Researcher: The target is glutathione peroxidase: MSDVYSYSLETSKGELKLADYKDKNILIVNVASRCGLTPQYKDLQALSDNYPQLEIVGQPCNQFKAQEPGTDDEILQFCQMKYGVTFPIARKGDVNGPQATPLYQYLKSHSEPPVHDIDWNFSKFLVKPGGKITWFPARSTKVADVEAAL

The starting minibinder is: LKKQIAEEIFKIEDEVYADIDVDFEDDPEMNRATALFLRFLRAPENDEQGIANAYEYKRVLKKKLAELRAAARR

Predicted complex (target, then binder):
């Protein structure tokens, strides 16, 4: 039986194995550099700075109006230069459709509520210790709503 | 110099993308200008072509911002 902790991501900081973070909250956010919500990187960085028991991972994704067009290196340089991001940034990948990463397929089917399609850039999945998964839709939630659920 | 130029452009970019529903997916001018800016971000410090690419993006951003503001006044 697989669980959320059986998954890993290739990131700017190397392979991130979710099993290494069983005792922490894990926040997984699909991101983009050319979106009206992109300033949320500032709030996400502040959250990362303020909550040592929280691991944040950004998943760049170009599926929402092609708002993440760059290479992995360009995306990382953007995040670091504009917003001072220090949390891991995954390799760009799909979150919806048949090419969605295995982690996102799992997150969507096992979240509360279950998710058929991610709604927009900066949608969030919070994985609590023990593996409970809560979805925070991009268009109806804010980083403060995630903070309140920590 | 590169960081200073980038920060100048990021301020205009924030205004262009302030509305969550703004996108330029089918805008060839903006798509080309975006590619130039991405090349600038990867370019070495003080690269003349990179700097030129960044200022072309800035010019296009200002043009698009003016168009967005004109549309909003209706």
């Amino acid at each position: 039986m697989s669980d959320v902790y059986s998954y890993s991501l290739e990131t700017s900081k190397g392979e991130l194995k979710l099993a290494d973070y069983k005792d922490k909250n894990i926040l997984i956010v699909n991101v983009a550099s050319r979106c009206g919500l992109t300033p949320q990187y500032k709030d996400l960085q502040a959250l990362s700075d303020n909550y040592p028991q929280l691991e944040i991972v950004g998943q760049p994704c170009n599926q929402f109006k092609a708002q993440e067009p760059g290479t992995d290196d360009e995306i990382l340089q953007f995040c670091q230069m504009k917003y001072g991001v220090t949390f891991p940034i995954a390799r760009k990948g799909d979150v919806n459709g048949p090419q969605a990463t295995p982690l996102y397929q799992y997150l969507k089917s096992h979240s509360e509520p279950p998710v058929h399609d991610i709604d927009w850039n900066f949608s969030k999945f919070l994985v609590k210790p023990g593996g409970k998964i809560t979805w925070f839709p991009a268009r109806s939630t804010k980083v403060a709503d995630v903070e309140a659920a920590l | 110099l590169k960081k200073q130029i980038a920060e100048e452009i990021f301020k205009i970019e924030d205004e262009v993308y302030a509305d969550i529903d703004v996108d330029f997916e089918d805008d060839p001018e903006m798509n080309r200008a975006t590619a130039l800016f991405l090349r600038f971000l990867r370019a070495p410090e003080n690269d003349e072509q990179g700097i030129a690419n960044a200022y072309e993006y800035k010019r296009v951003l200002k043009k698009k911002l003016a168009e967005l503001r004109a549309a909003a006044r209706r």

Modeller: Every structure and binding effect here is a computed prediction, not a measurement.

Researcher: The binder's Tyr57, in helix 3, grazes target Arg34. Would the Y57W mutant bind more weakly than the start, or more strongly?

Modeller: Probably neither; the predictions are roughly equal. Tryptophan finds no lasting contact, suggesting a peripheral position. The start remains our baseline.

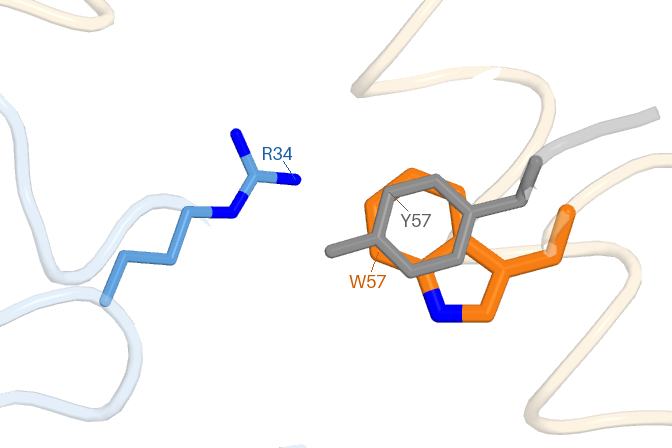
Y57W beside target Arg34, with the old side chain gray, the new one orange and target residues blue. The close-ups each come from a single predicted structure, whose polar contacts are dashed; only those that persist from model to model count as bonds in the text.

Researcher: Binder Phe10, in helix 1, rests against target Phe78, Met81 and Lys82, while Leu38, in helix 2, meets target Glu74. After F10V/L38M, is binding more or less avid?

Modeller: Less avid, the prediction suggests. No reliable bound arrangement emerges. Losing the aromatic ring may matter, but neither substitution can be blamed individually.

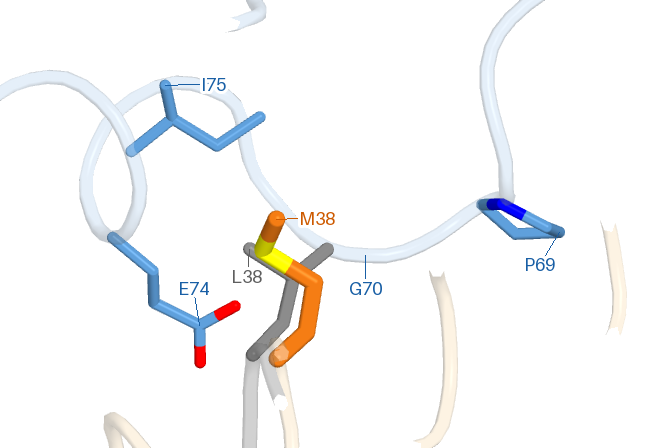
L38M with target Pro69, Gly70, Glu74 and Ile75.

Researcher: Asp21, in the binder's loop, forms a salt bridge with target Arg139. Would D21H make a stronger or weaker candidate?

Modeller: Neither; it is predicted to be equivalent, so aspartate stays. The bridge disappears, but another forms between binder Glu25 and target Lys65, perhaps compensating.

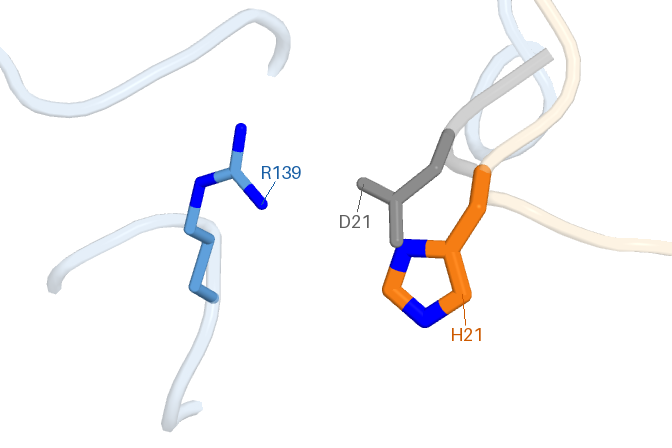
D21H with target Arg139.

Researcher: Binder Lys3, in helix 1, has no steady partner, and loop residue Asp23 touches target Lys65. Does K3Q/D23S hold the target more firmly?

Modeller: Yes, more firmly as modelled, and this becomes the baseline. Ser23 hydrogen-bonds to the backbone of target Lys65, and Gln3 brushes target Met81. A small hydroxyl may suit that target loop, though either substitution could be responsible.

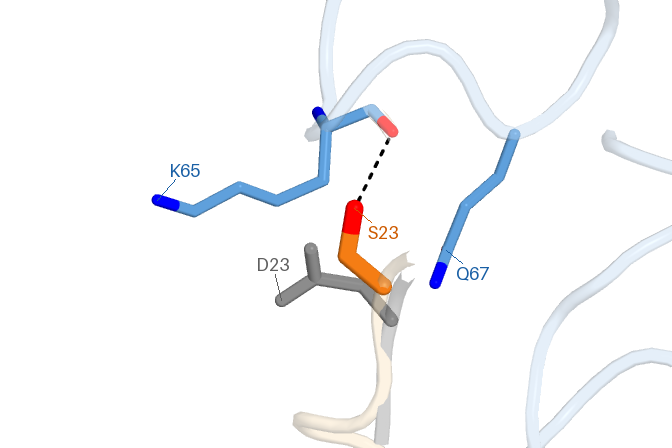
D23S with target Lys65 and Gln67.

Researcher: Glu7, in binder helix 1, makes no persistent target contact. Would E7N weaken or strengthen binding?

Modeller: Strengthen it, by prediction, so it carries forward. Asn7 has no steady partner either, but binder Gln3 now lies against target Met81 and hydrogen-bonds to its backbone. The benefit may be indirect.

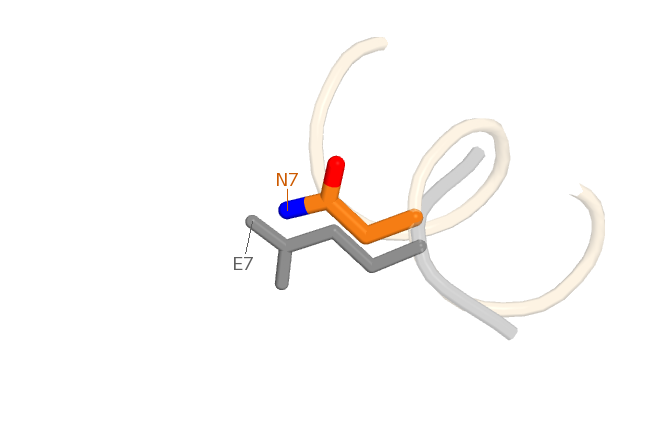
E7N, with no target residue near enough to draw.

Researcher: Binder Leu38 now touches target Pro69 and Glu74. After L38F, is the target bound more or less avidly?

Modeller: Less avidly, as computed. The ring meets target Gly70 and Glu74, while binder Thr34 loses contact with target Arg34. The extra bulk may disturb how helix 2 sits.

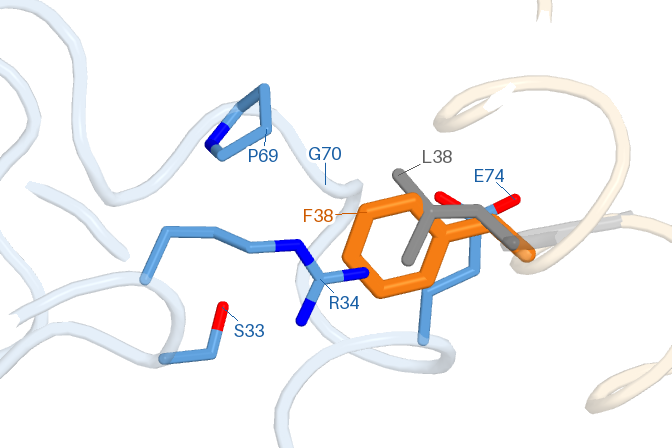
L38F with target Arg34, Pro69, Gly70 and Glu74.

Researcher: In the baseline, that Thr34 in helix 2 leans on target Arg34. Would T34Y be a stronger or weaker candidate?

Modeller: Stronger, the prediction says, and it joins the baseline. Tyr34 reaches target Arg34 and Pro69, plausibly because its ring offers a broader surface. Binder Tyr17 and Asn31 gain hydrogen bonds to that arginine, although binder Glu13 loses its salt bridge there, and hydrogen bonds to the backbone of target Gly36 and Lys65 disappear.

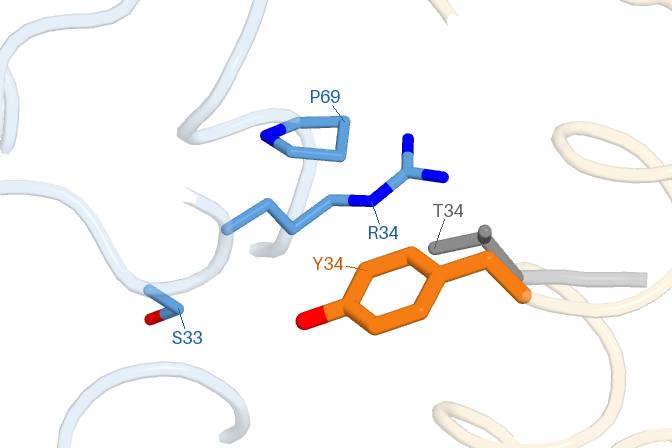
T34Y with target Ser33, Arg34 and Pro69.

Researcher: Binder Leu38 sits against target Glu74. I'm curious whether L38N leaves the target more firmly bound.

Modeller: No, less firmly in the prediction. Asn38 keeps that contact, but the binder's Gln3 and Tyr17 lose packing against target Met81 and Cys35, respectively. A short polar amide may fill this space less well than leucine.

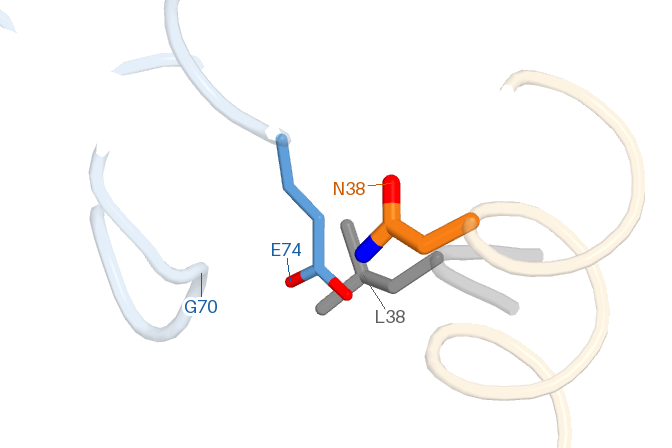
L38N with target Gly70 and Glu74.

Researcher: Ala6, in binder helix 1, only skims target Met81. Would A6V bind more weakly or more strongly?

Modeller: Far more weakly, as modelled. Val6 presses against Met81, but binder Lys2 and Gln3 lose their hold on it, including the hydrogen bond. The branched side chain probably crowds its neighbours away.

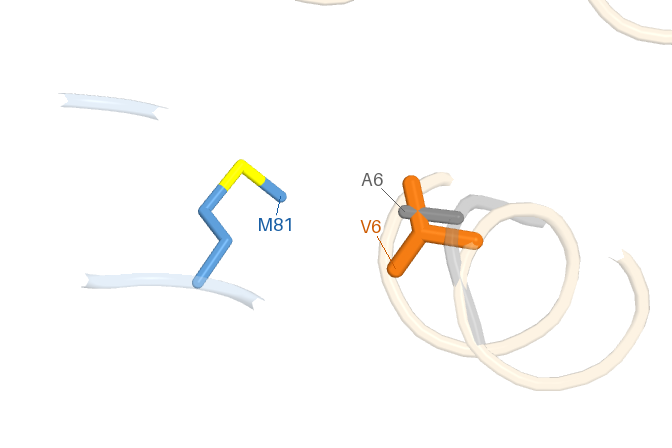
A6V with target Met81.

Researcher: Glu25, in the binder's loop, lies along target Lys65 and Ala66. Is binding more or less avid after E25I?

Modeller: Less avid, by prediction. Ile25 touches target Lys65 and Gln67, while binder Val22 loses its backbone hydrogen bond to Gln67 and binder Ser23 leaves Lys65. Glutamate may help position the loop beside the positive lysine.

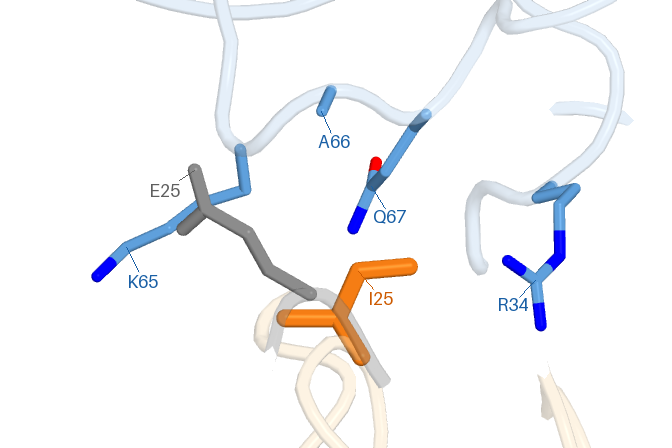
E25I with target Lys65, Ala66 and Gln67.

Researcher: Would L38Y, replacing the leucine against target Glu74, give a stronger or weaker candidate?

Modeller: A much weaker one is predicted. Tyr38 still meets Glu74, but binder Tyr17 loses its hydrogen bond to target Arg34, and binder Leu41 parts from target Phe78. As with phenylalanine, the ring seems to fit poorly.

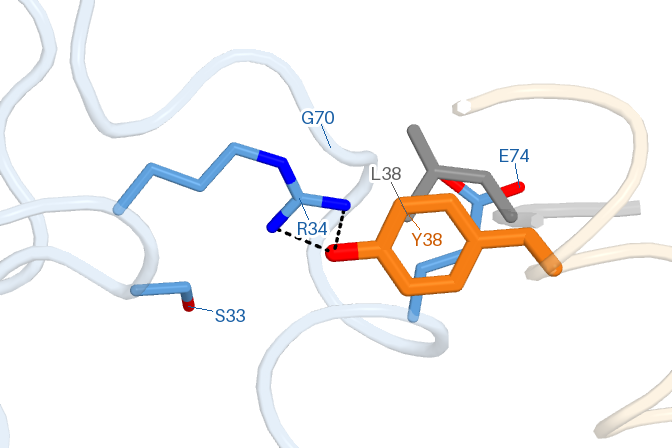
L38Y with target Ser33, Arg34, Gly70 and Glu74.

Researcher: Binder Asn7 now lightly brushes target Met81. Does N7I give a firmer hold than the baseline?

Modeller: No, the computed hold is looser. Ile7 has no stable contact, and binder Gln3 loses its packing and hydrogen bond with Met81. Asparagine may support that neighbour better than either isoleucine or glutamate.

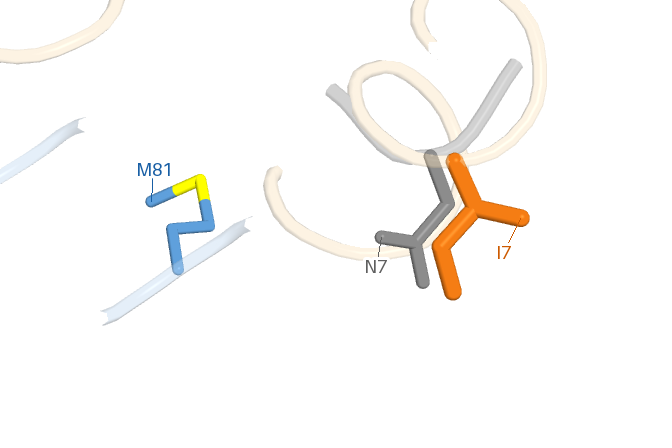
N7I with target Met81.

Researcher: In binder helix 2, Leu38 and Arg42 both touch target Glu74, the arginine forming a salt bridge. Would L38K/R42N bind more weakly or more strongly?

Modeller: Far more weakly, according to the prediction. Lys38 takes over the bridge, while Asn42 scarcely reaches target Asp73, Glu74 and Gln77. Charge pairing apparently cannot make up for poorer packing, though the substitutions' separate effects are unknown.

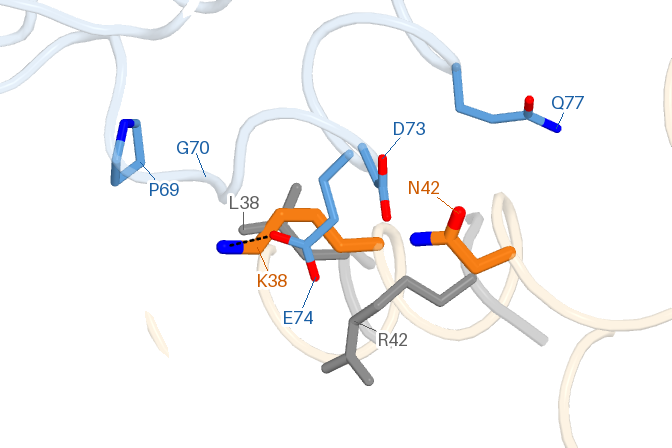
L38K/R42N with target Pro69, Gly70, Asp73, Glu74 and Gln77.

Researcher: The binder's loop residue Ile20 nestles against target Leu37 and Trp120, and its Leu38 against target Glu74. After I20D/L38N, is binding more or less avid?

Modeller: Much less avid, as modelled. Asp20 keeps target Leu37 and gains a salt bridge to Arg139 and a backbone hydrogen bond to Gln67, but loses Trp120. Binder Asn38 still touches Glu74. L38N alone costs less, suggesting that charge is unwelcome at the hydrophobic patch by position 20.

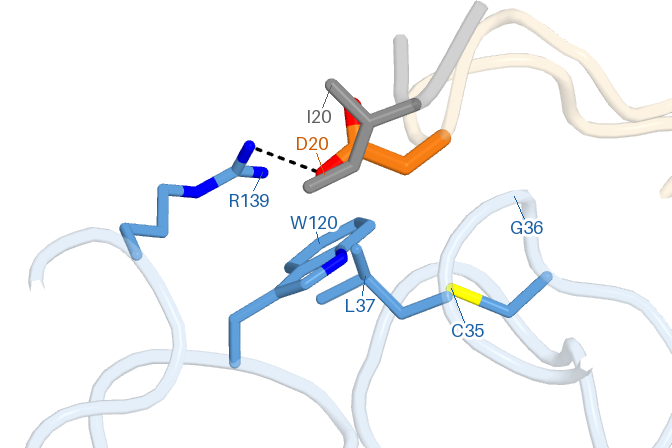
I20D with target Leu37, Trp120 and Arg139.

Researcher: Binder Arg42 has its packing and salt bridge with target Glu74. Would R42V be a stronger or weaker candidate?

Modeller: Stronger, by prediction, and it becomes the baseline. Val42 gives up the bridge but fits against target Asp73, Glu74 and Gln77. Compact packing along this target helix may be worth more than a flexible charge pair.

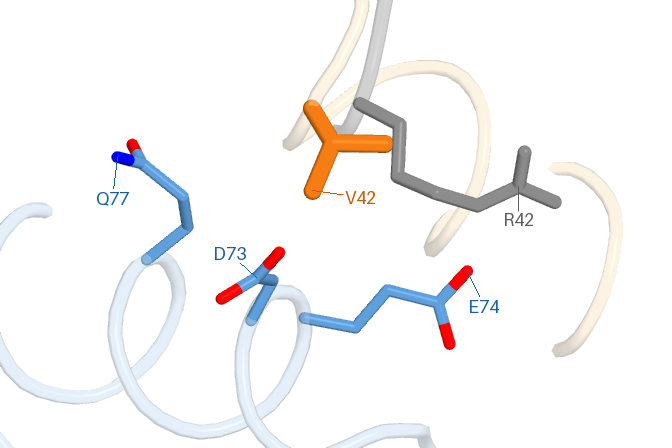
R42V with target Asp73, Glu74 and Gln77.

Researcher: Binder Glu25 rests on target Lys65 and Ala66. Does E25A leave the target more firmly bound?

Modeller: No, less firmly, as computed. Ala25 hardly reaches either residue. Taken with E25I, this suggests that glutamate's length or charge matters.

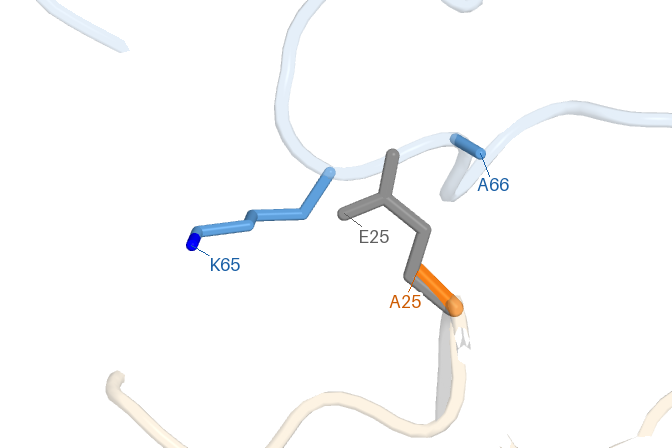
E25A with target Lys65 and Ala66.

Researcher: Which design is best overall?

Modeller: The K3Q/E7N/D23S/T34Y/R42V mutant, predicted to bind far better than the start, with a confidently modelled interface: LKQQIANEIFKIEDEVYADIDVSFEDDPEMNRAYALFLRFLVAPENDEQGIANAYEYKRVLKKKLAELRAAARR

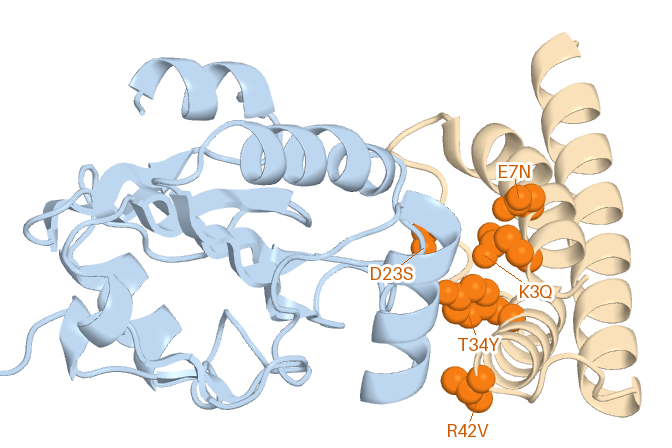
The final complex, with the target pale blue, the binder pale orange and side chains that differ from the start as orange spheres.

Researcher: What does this target want from a binder?

Modeller: The predictions favor close packing supported by polar contacts. Around target Phe78, Met81 and Lys82, the binder supplies hydrophobic Phe10 and Leu41, acidic Glu13 and Asp14, and a hydrogen bond from Gln3, with small Ala6 and neutral, polar Asn7 nearby. Its loop sets hydrophobic Ile20 against target Leu37 and Trp120, and Ser23 and Glu25 beside target Lys65. Its aromatic Tyr17 and Tyr34 engage target Arg34, while aliphatic Leu38 and Val42 suit the target helix around Glu74.

They disfavor aromatic or small polar residues at binder position 38, added bulk at 6, nonpolar replacements at 7 and 25, and probably charge at 20. A new contact or salt bridge seems a poor trade when it displaces the packing around it.